# Side-chain changes in a minibinder against a DUF930 protein

The surface covered by the binder, on a DUF930 domain-containing protein from Hyphomicrobiales, combined a helical stretch of mixed polar and nonpolar residues with an acidic strand and tyrosine-bearing loops. All structures and binding effects described here were computed, and none was measured experimentally.

Target sequence: MRKMAFAILALACIAAQSPLHAASSRTDQMLKLSPETRLEQRCDARAMGSVGREHKGYKPDEFVAYAFADPVIRGNQIKAPGGAIRSGGKWYKLSYVCETTPDGLDVKSFAYQLGTEVPRSEWDEHYLVPR

Starting minibinder, 94 residues: MRRVRVSSFDDYLRLVAALPDDAKAELEAIEEFEVPFPNGWRDVTLLRGTRLRLIVRFVPSRPNWRHVTVRDLDDDGDERETRIRHVNLRDARR

Co-folded model of the target and the binder:
Amino acid sequence: MRKMAFAILALACIAAQSPLHAASSRTDQMLKLSPETRLEQRCDARAMGSVGREHKGYKPDEFVAYAFADPVIRGNQIKAPGGAIRSGGKWYKLSYVCETTPDGLDVKSFAYQLGTEVPRSEWDEHYLVPR
Amino acid sequence: MRRVRVSSFDDYLRLVAALPDDAKAELEAIEEFEVPFPNGWRDVTLLRGTRLRLIVRFVPSRPNWRHVTVRDLDDDGDERETRIRHVNLRDARR
Repeated sequence: MRKMAFAILALACIAAQSPLHAASSRTDQMLKLSPETRLEQRCDARAMGSVGREHKGYKPDEFVAYAFADPVIRGNQIKAPGGAIRSGGKWYKLSYVCETTPDGLDVKSFAYQLGTEVPRSEWDEHYLVPR
Repeated sequence: MRRVRVSSFDDYLRLVAALPDDAKAELEAIEEFEVPFPNGWRDVTLLRGTRLRLIVRFVPSRPNWRHVTVRDLDDDGDERETRIRHVNLRDARR
């Protein structure tokens, strides 16, 4: 479902379609992924959400967990020492540590450090794309 | 540039798996289907008729992964918003 159309059409048709539809569909999609993929994707999403809530003026819209160093996974914990986050057409370094429930769907703990802006001349070598 | 029609997440993974490093392709969704993404709370569903341009890059230290960037072509080729839809090719068996 497209973004705004989902919200608008949901009002017209939702009397029979509760929030259960949306939650079930998202859960089903995530469960199609391997555990390692779910862990990284869920934690990357949490990083974007945390920065958006905690840093005035930031509106994150992309994340690359492997920009400057590969993430390290142990069980349900992932450490991303070399991540990067896009906000406002700029990229910033970001490191995080994240732990999820065993199914990878919910975050149990999360900590991050937002770093400096990545110069545009360095974006290509680090998998960073313009907006 | 090759244009490929896809109807499922498995078709999307097959397309990405078949592309070499630095390859470009166009994708047209001919059915509605869902693609799990890192920020997948939005834009997880591709509507029938959606057209995307893909650019695939290898990440040498992550051999089962592909860095994939996508641009939406539905606005008559205004593809200025670039999203990242990287994938783990091991998920193709799902």

Each set of changes was made to the binder in the working design, the best found up to that point, and was judged against it.

## 1. V35I+S61Q

V35I+S61Q left predicted affinity about the same and was not kept. Neither side chain at strand position 35 engaged the target consistently. In a binder loop, Q61 rested against target D70 where S61 had formed a hydrogen bond, suggesting that this bond was dispensable.

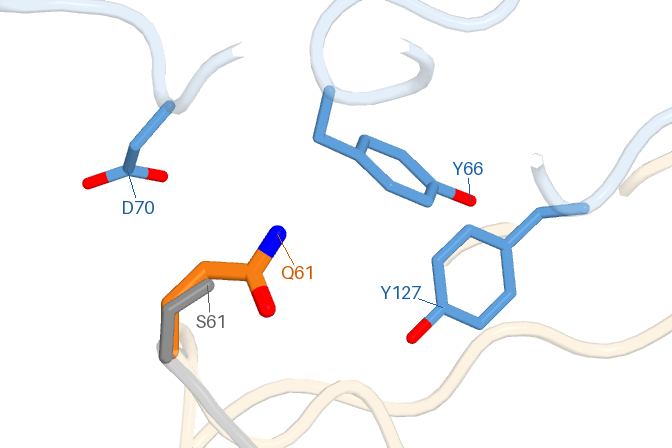
S61Q near target Y66, D70 and Y127, with the old side chain gray, the new one orange and target residues blue. Each close-up shows one of several predicted models, with close polar atoms joined by dashes; only those that persist from model to model count as bonds in the text.

## 2. D43L

D43L was predicted to bind much worse and was discarded. The loop aspartate had no consistent partner, whereas leucine lay against target R26 and Q29. The binder moved, separating its R57 from target D124 and Y127 and its T69 from target V129. The new nonpolar contact may have come at the expense of this distant patch.

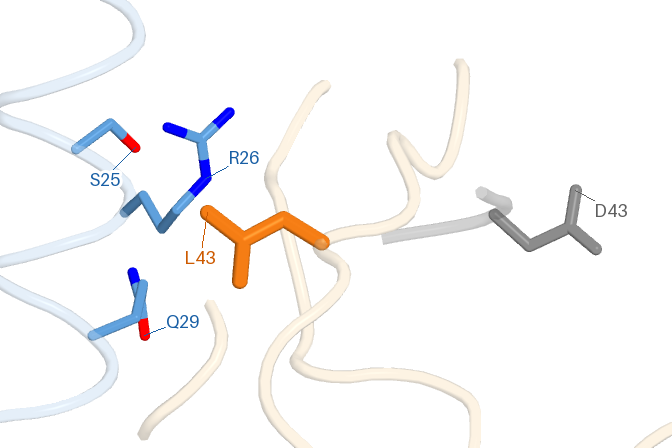
D43L near target S25, R26 and Q29, with the old binder laid onto the new pose.

## 3. R83L+N88P

The predicted effect of R83L+N88P was strongly negative, and the pair was dropped. Strand position 83 only grazed the target with either residue. Loop residue N88 had hydrogen-bonded to target E36 and T37, while proline, which cannot donate such bonds, merely leaned on target L33 and T37. That loss was a plausible cause, though the changes were not separated here.

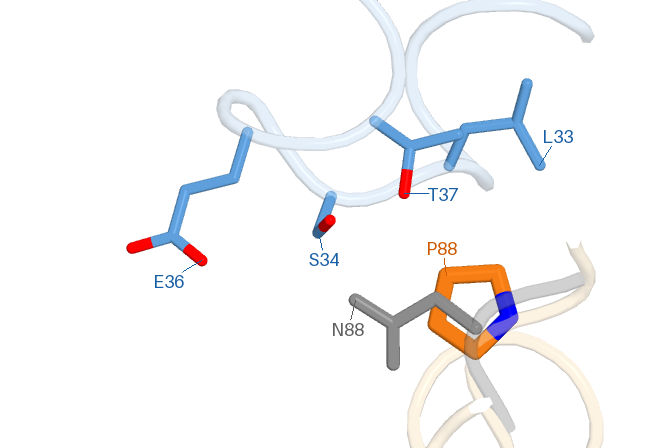
N88P beside target L33, S34, E36 and T37.

## 4. E34A

E34A made little difference to predicted binding and was not retained. The strand glutamate's hydrogen bond to target S25 gave way to contact between alanine and target Q29, apparently an even exchange.

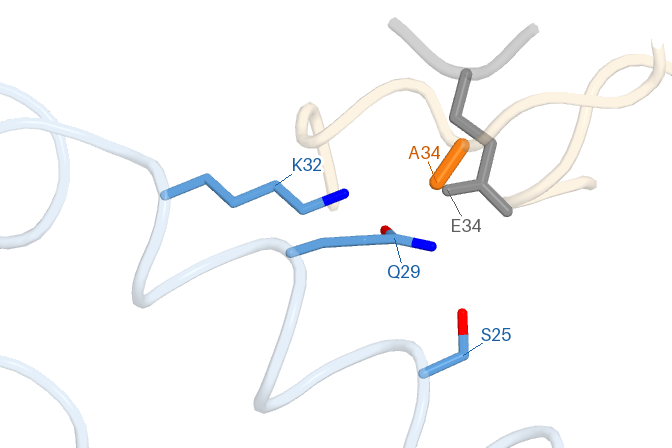
E34A with target S25, Q29 and K32.

## 5. F58Y

With F58Y, predicted affinity was essentially unchanged, so phenylalanine stayed. Either ring in this loop only brushed target Y127, presumably leaving the added hydroxyl little to do. Binder H67 gained a hydrogen bond to the backbone of target Y127, without evident benefit.

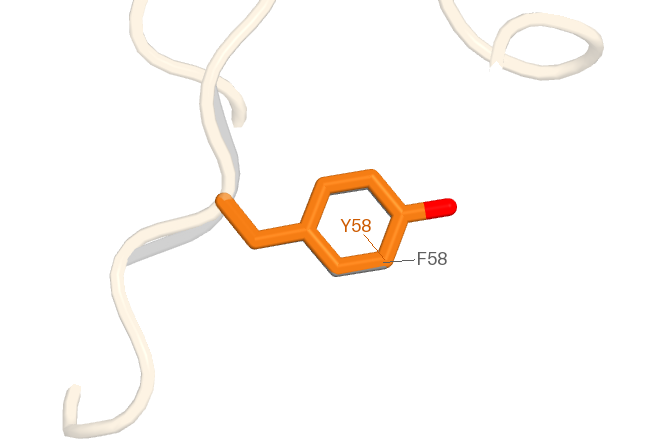
F58Y, with no target residue close enough to be drawn.

## 6. V59I+H86D

V59I+H86D was predicted to bind better and became the working design. Both positions lay in loops beside target Y66. I59 kept valine's contacts with target Y66 and Y127 using a larger nonpolar side chain, and D86 hydrogen-bonded to target Y66 where histidine had only rested against it.

As the binder resettled, its F9 reached target Q29, its W41 met target M48, and its R83 bonded to the backbone of target F63. Links from binder H67, T69 and T82 to target Y66, V129 and R86, respectively, were lost. Neither change could be credited alone.

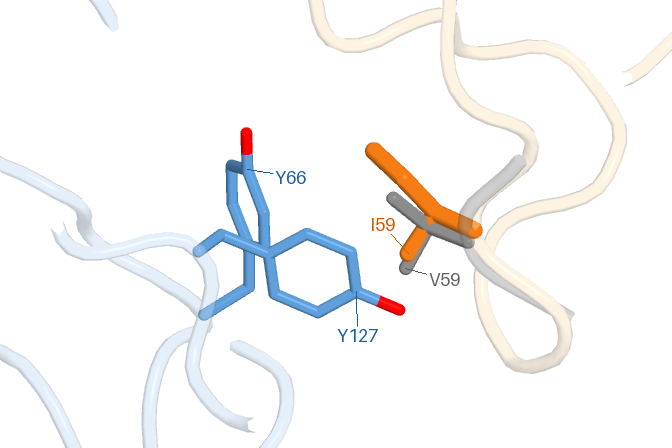
V59I beside target Y66 and Y127.

## 7. F9L

Predicted affinity decreased sharply with F9L, which was rejected. From the binder's first helix, phenylalanine had covered target Q29 and L33, whereas leucine scarcely reached Q29. Binder R62 also left target D70. The patch appeared to need the ring's breadth as well as its nonpolar character.

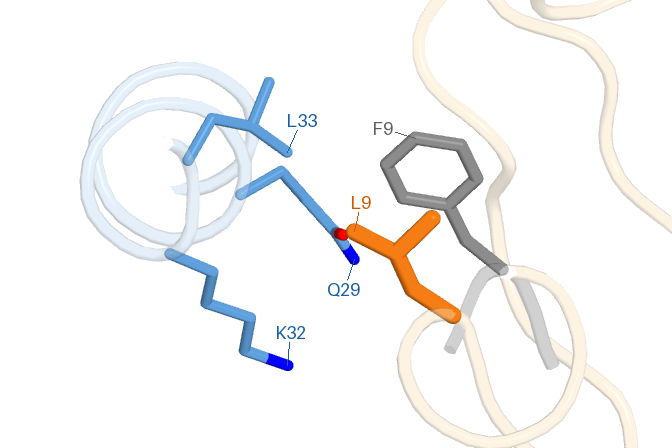
F9L opposite target Q29, K32 and L33.

## 8. R83L

R83L alone had a roughly neutral predicted effect and was not adopted. Leucine gave up arginine's salt bridge with target E62 and its bond to the target's F63 backbone. The binder adjusted, perhaps compensating as its F58, H67 and T69 engaged target Y127, Y66 and V129, respectively. This tolerance, although on a newer background, pointed to N88P as the liability in design 3.

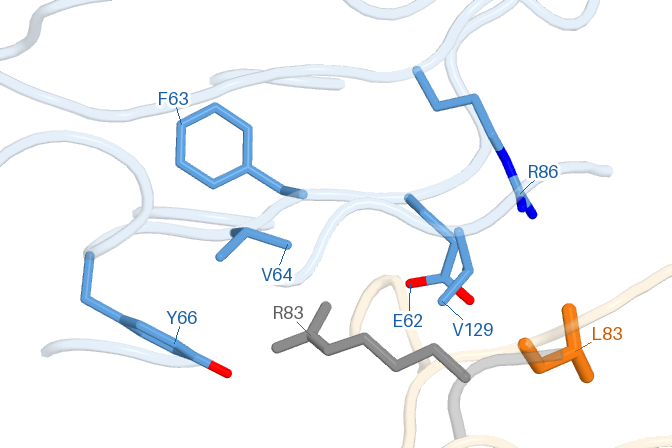
R83L near target E62, F63, R86 and V129.

## 9. E34S+R85V

E34S+R85V was predicted to bind about as well as the working design, which stood. S34 made a backbone hydrogen bond with target Q29, while loop residue V85 had no replacement for arginine's bond to target Q41. The binder repositioned, bringing its T69 and T82 against target V129, which may have offset the loss.

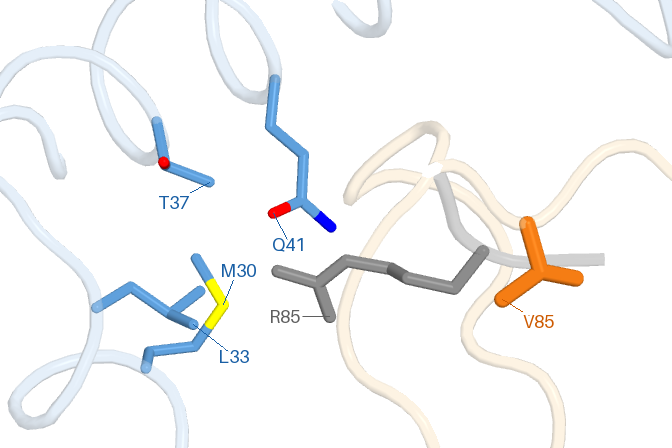
R85V with target M30, L33, T37 and Q41.

## 10. H67K

No appreciable change in predicted affinity followed H67K, and histidine remained. Although the binder moved, lysine preserved both roles of this strand position, lying against target Y127 and hydrogen-bonding to its backbone. Either side chain can donate a hydrogen bond, which may explain their equivalence.

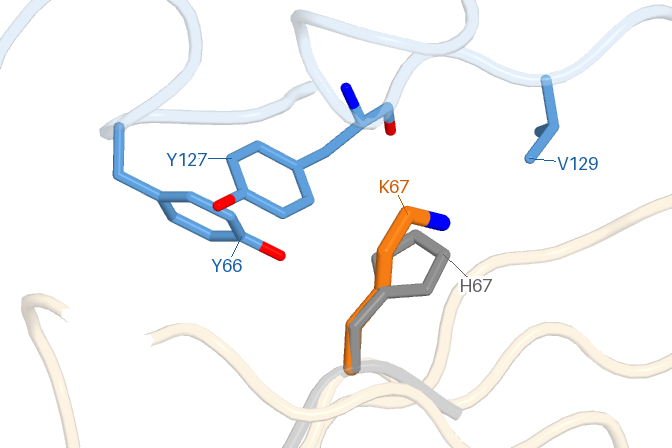
H67K near target Y66, Y127 and V129.

## 11. W41H+D43H

W41H+D43H was predicted to bind far worse and was set aside. In the working design, loop residue W41 lay over target M48 and G49, and D43 had come to form a salt bridge with target R26. In the displaced binder, the histidines only skimmed target D70 and T37. Losing the large ring, the negative charge or both could have been responsible.

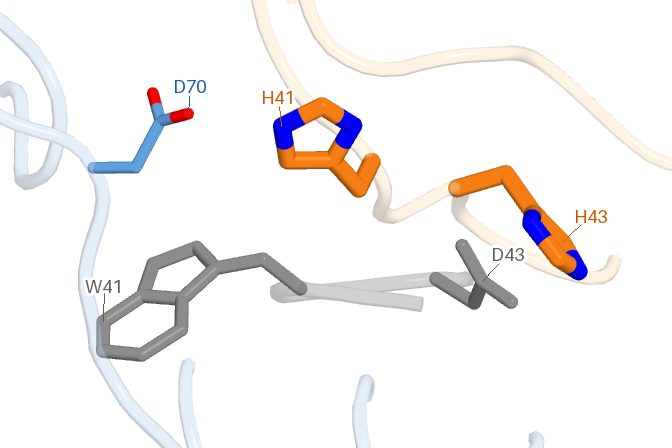
W41H+D43H and target D70, with the old binder laid onto the new pose.

## 12. R83V

For R83V the predicted effect was negligible, and arginine was retained. Valine touched target F6 instead of target E62 and F63, while the binder shifted so that its T69 and T82 regained target V129 and R86. As with leucine, other contacts seemed to make up for the missing salt bridge.

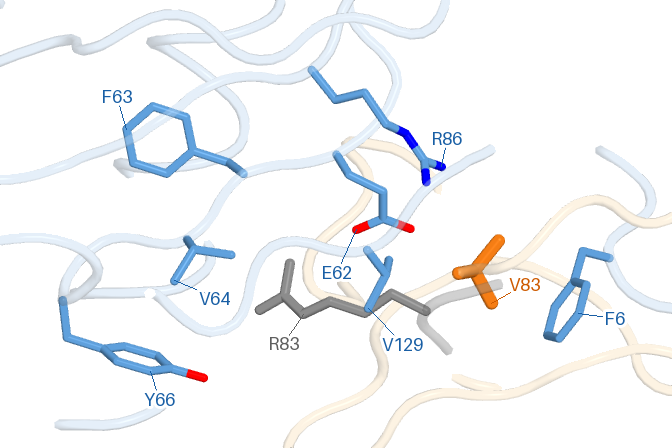
R83V among target F6, E62, F63 and V129.

## 13. I59V+W65N

Predicted affinity fell steeply with I59V+W65N, and the pair was discarded. I59 had contacted target Y66 and Y127, and loop residue W65 had covered target T37, but the variant could not be placed reliably. Because valine had served in the starting design, suspicion fell on replacing the large tryptophan, though that change was not isolated.

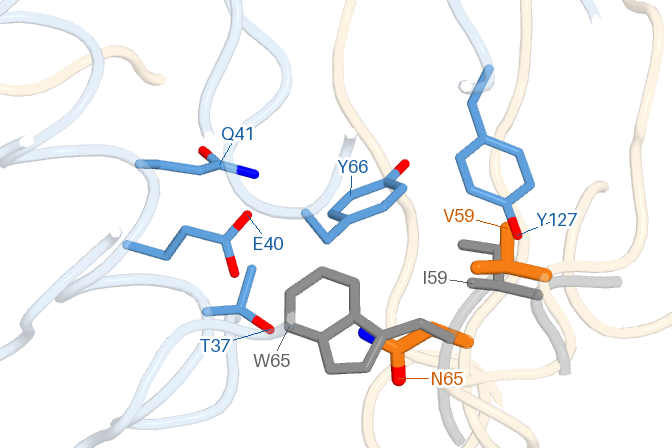
I59V+W65N with target T37, E40, Q41, Y66 and Y127.

## 14. H67D

H67D had a strongly negative predicted effect and was rejected. No dependable binding arrangement emerged. Unlike histidine and lysine, aspartate is short, negatively charged and unable to donate a side-chain hydrogen bond, so it probably could not maintain the contacts with target Y127.

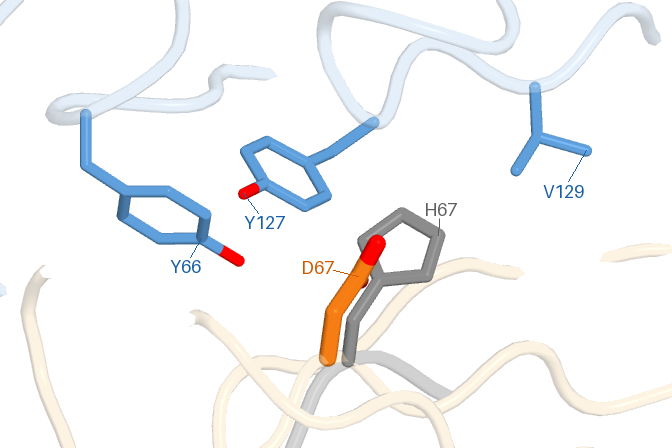
H67D beside target Y66, Y127 and V129.

## 15. D43N+R62K

D43N+R62K was predicted to bind much worse and was not carried forward. Neutral N43 lost the salt bridge with target R26. In another loop, K62 kept arginine's contacts with target E40 and Y66 but not D70 and P71, perhaps for lack of the broad guanidinium group. The binder also moved, taking its W41 off target M48. Either change might account for the decline.

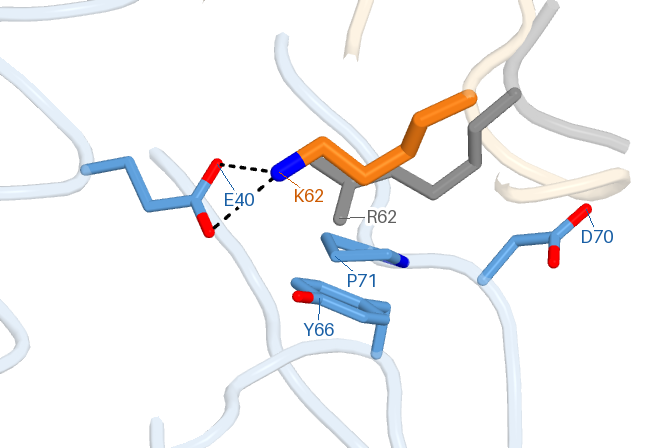
R62K with target E40, Y66, D70 and P71.

## 16. R83K

Predicted affinity increased with R83K, which entered the working design. Lysine gave up arginine's salt bridge and its bond to target F63, but lay against target E62 and V129 and made a backbone-to-backbone hydrogen bond with target R131. Binder T82 also met target R131, and binder E34 formed a salt bridge with target R26. A long, slender side chain may have allowed a fit that arginine, leucine and valine did not.

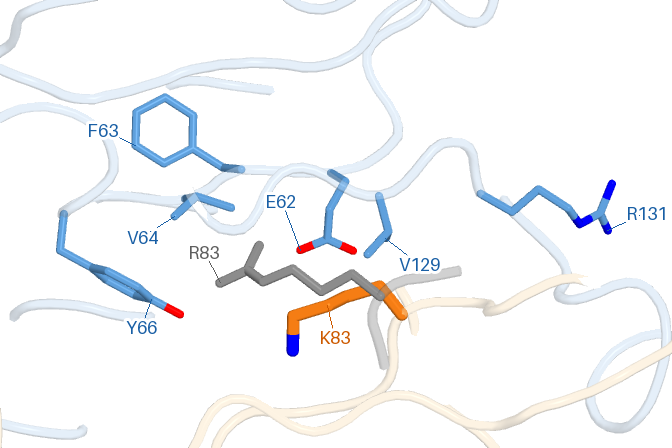
R83K near target E62, F63, V129 and R131.

## 17. T69F

The T69F design was predicted to bind far worse, so threonine stayed. The small strand residue had sat against target V129. Phenylalanine touched both target V129 and E62, but the binder adopted a different orientation, suggesting that the ring was too bulky for the original one.

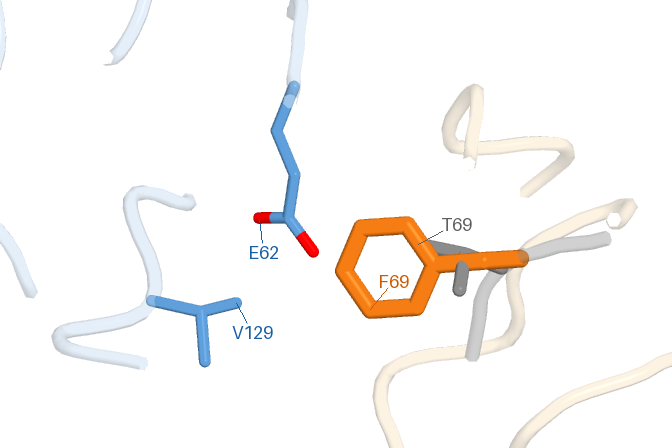
T69F near target E62 and V129, with the old binder laid onto the new pose.

## 18. R42I

R42I caused a large decrease in predicted affinity and was dropped. The loop arginine had formed a salt bridge with target E62, and the variant had no trustworthy placement. Isoleucine probably lacked the charge and reach suited to this acidic strand.

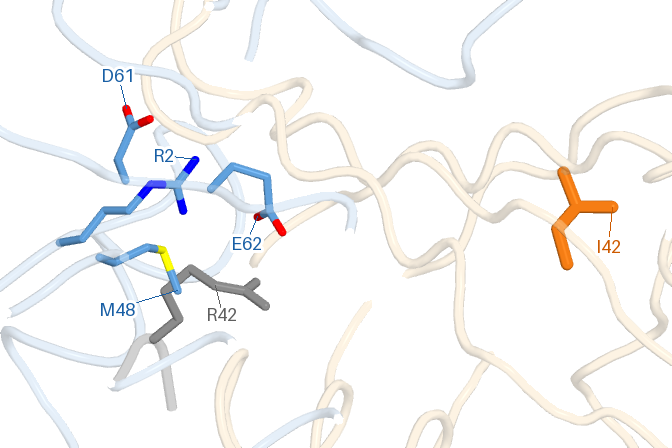
R42I near target R2, M48, D61 and E62, with the variant laid onto the earlier design's pose.

## 19. D72F

The predicted effect of D72F was severely negative, and it was not kept. This strand aspartate had no lasting target contact, yet the variant's binding position was left uncertain. The contacts did not explain the result, though crowding or disruption of the binder's fold was possible.

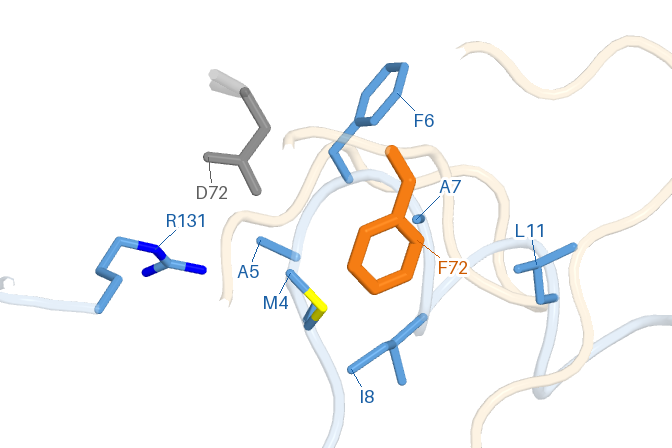
D72F near target M4, F6, I8 and R131, with the variant laid onto the earlier design's pose.

## What the predictions favored

The best design overall was design 16, carrying V59I+R83K+H86D. It was predicted to bind better than the starting design, with a confidently modelled interface.

Final sequence: MRRVRVSSFDDYLRLVAALPDDAKAELEAIEEFEVPFPNGWRDVTLLRGTRLRLIVRFIPSRPNWRHVTVRDLDDDGDERETKIRDVNLRDARR

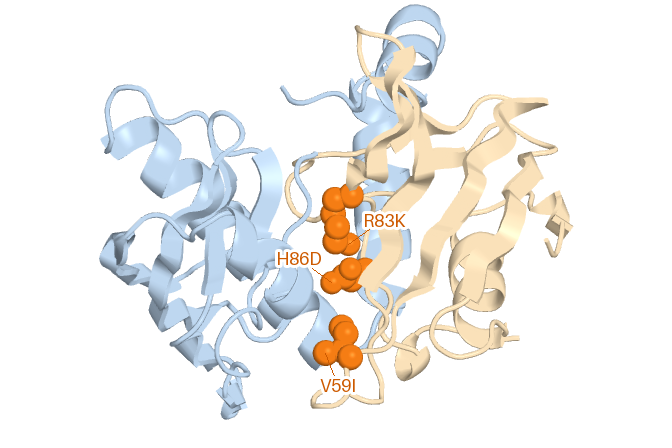
The whole final complex, with the target pale blue, the binder pale orange and side chains that differ from the start as orange spheres.

Along the target's helices, the predictions favored a broad aromatic ring at binder position 9, over target Q29 and L33, and aspartate at binder position 43, facing target R26. Evidence from paired changes also supported keeping binder W41 over target M48, W65 against target T37, N88 bonded to target E36 and T37, and R62 spanning target E40 to P71.

Around target Y66 and Y127, the preferred binder combined I59 and D86 with a hydrogen-bond donor, histidine or lysine, at position 67. Near target E62 and V129, it carried arginine at 42, lysine at 83 and a small threonine at 69. Binder positions 34, 35, 58, 61 and 85 tolerated the alternatives tried.

The predictions argued against shrinking the binder's interface aromatics, removing its charges at 42 or 43, placing an acid at 67, adding bulky rings at 69 or 72, and probably introducing proline at 88.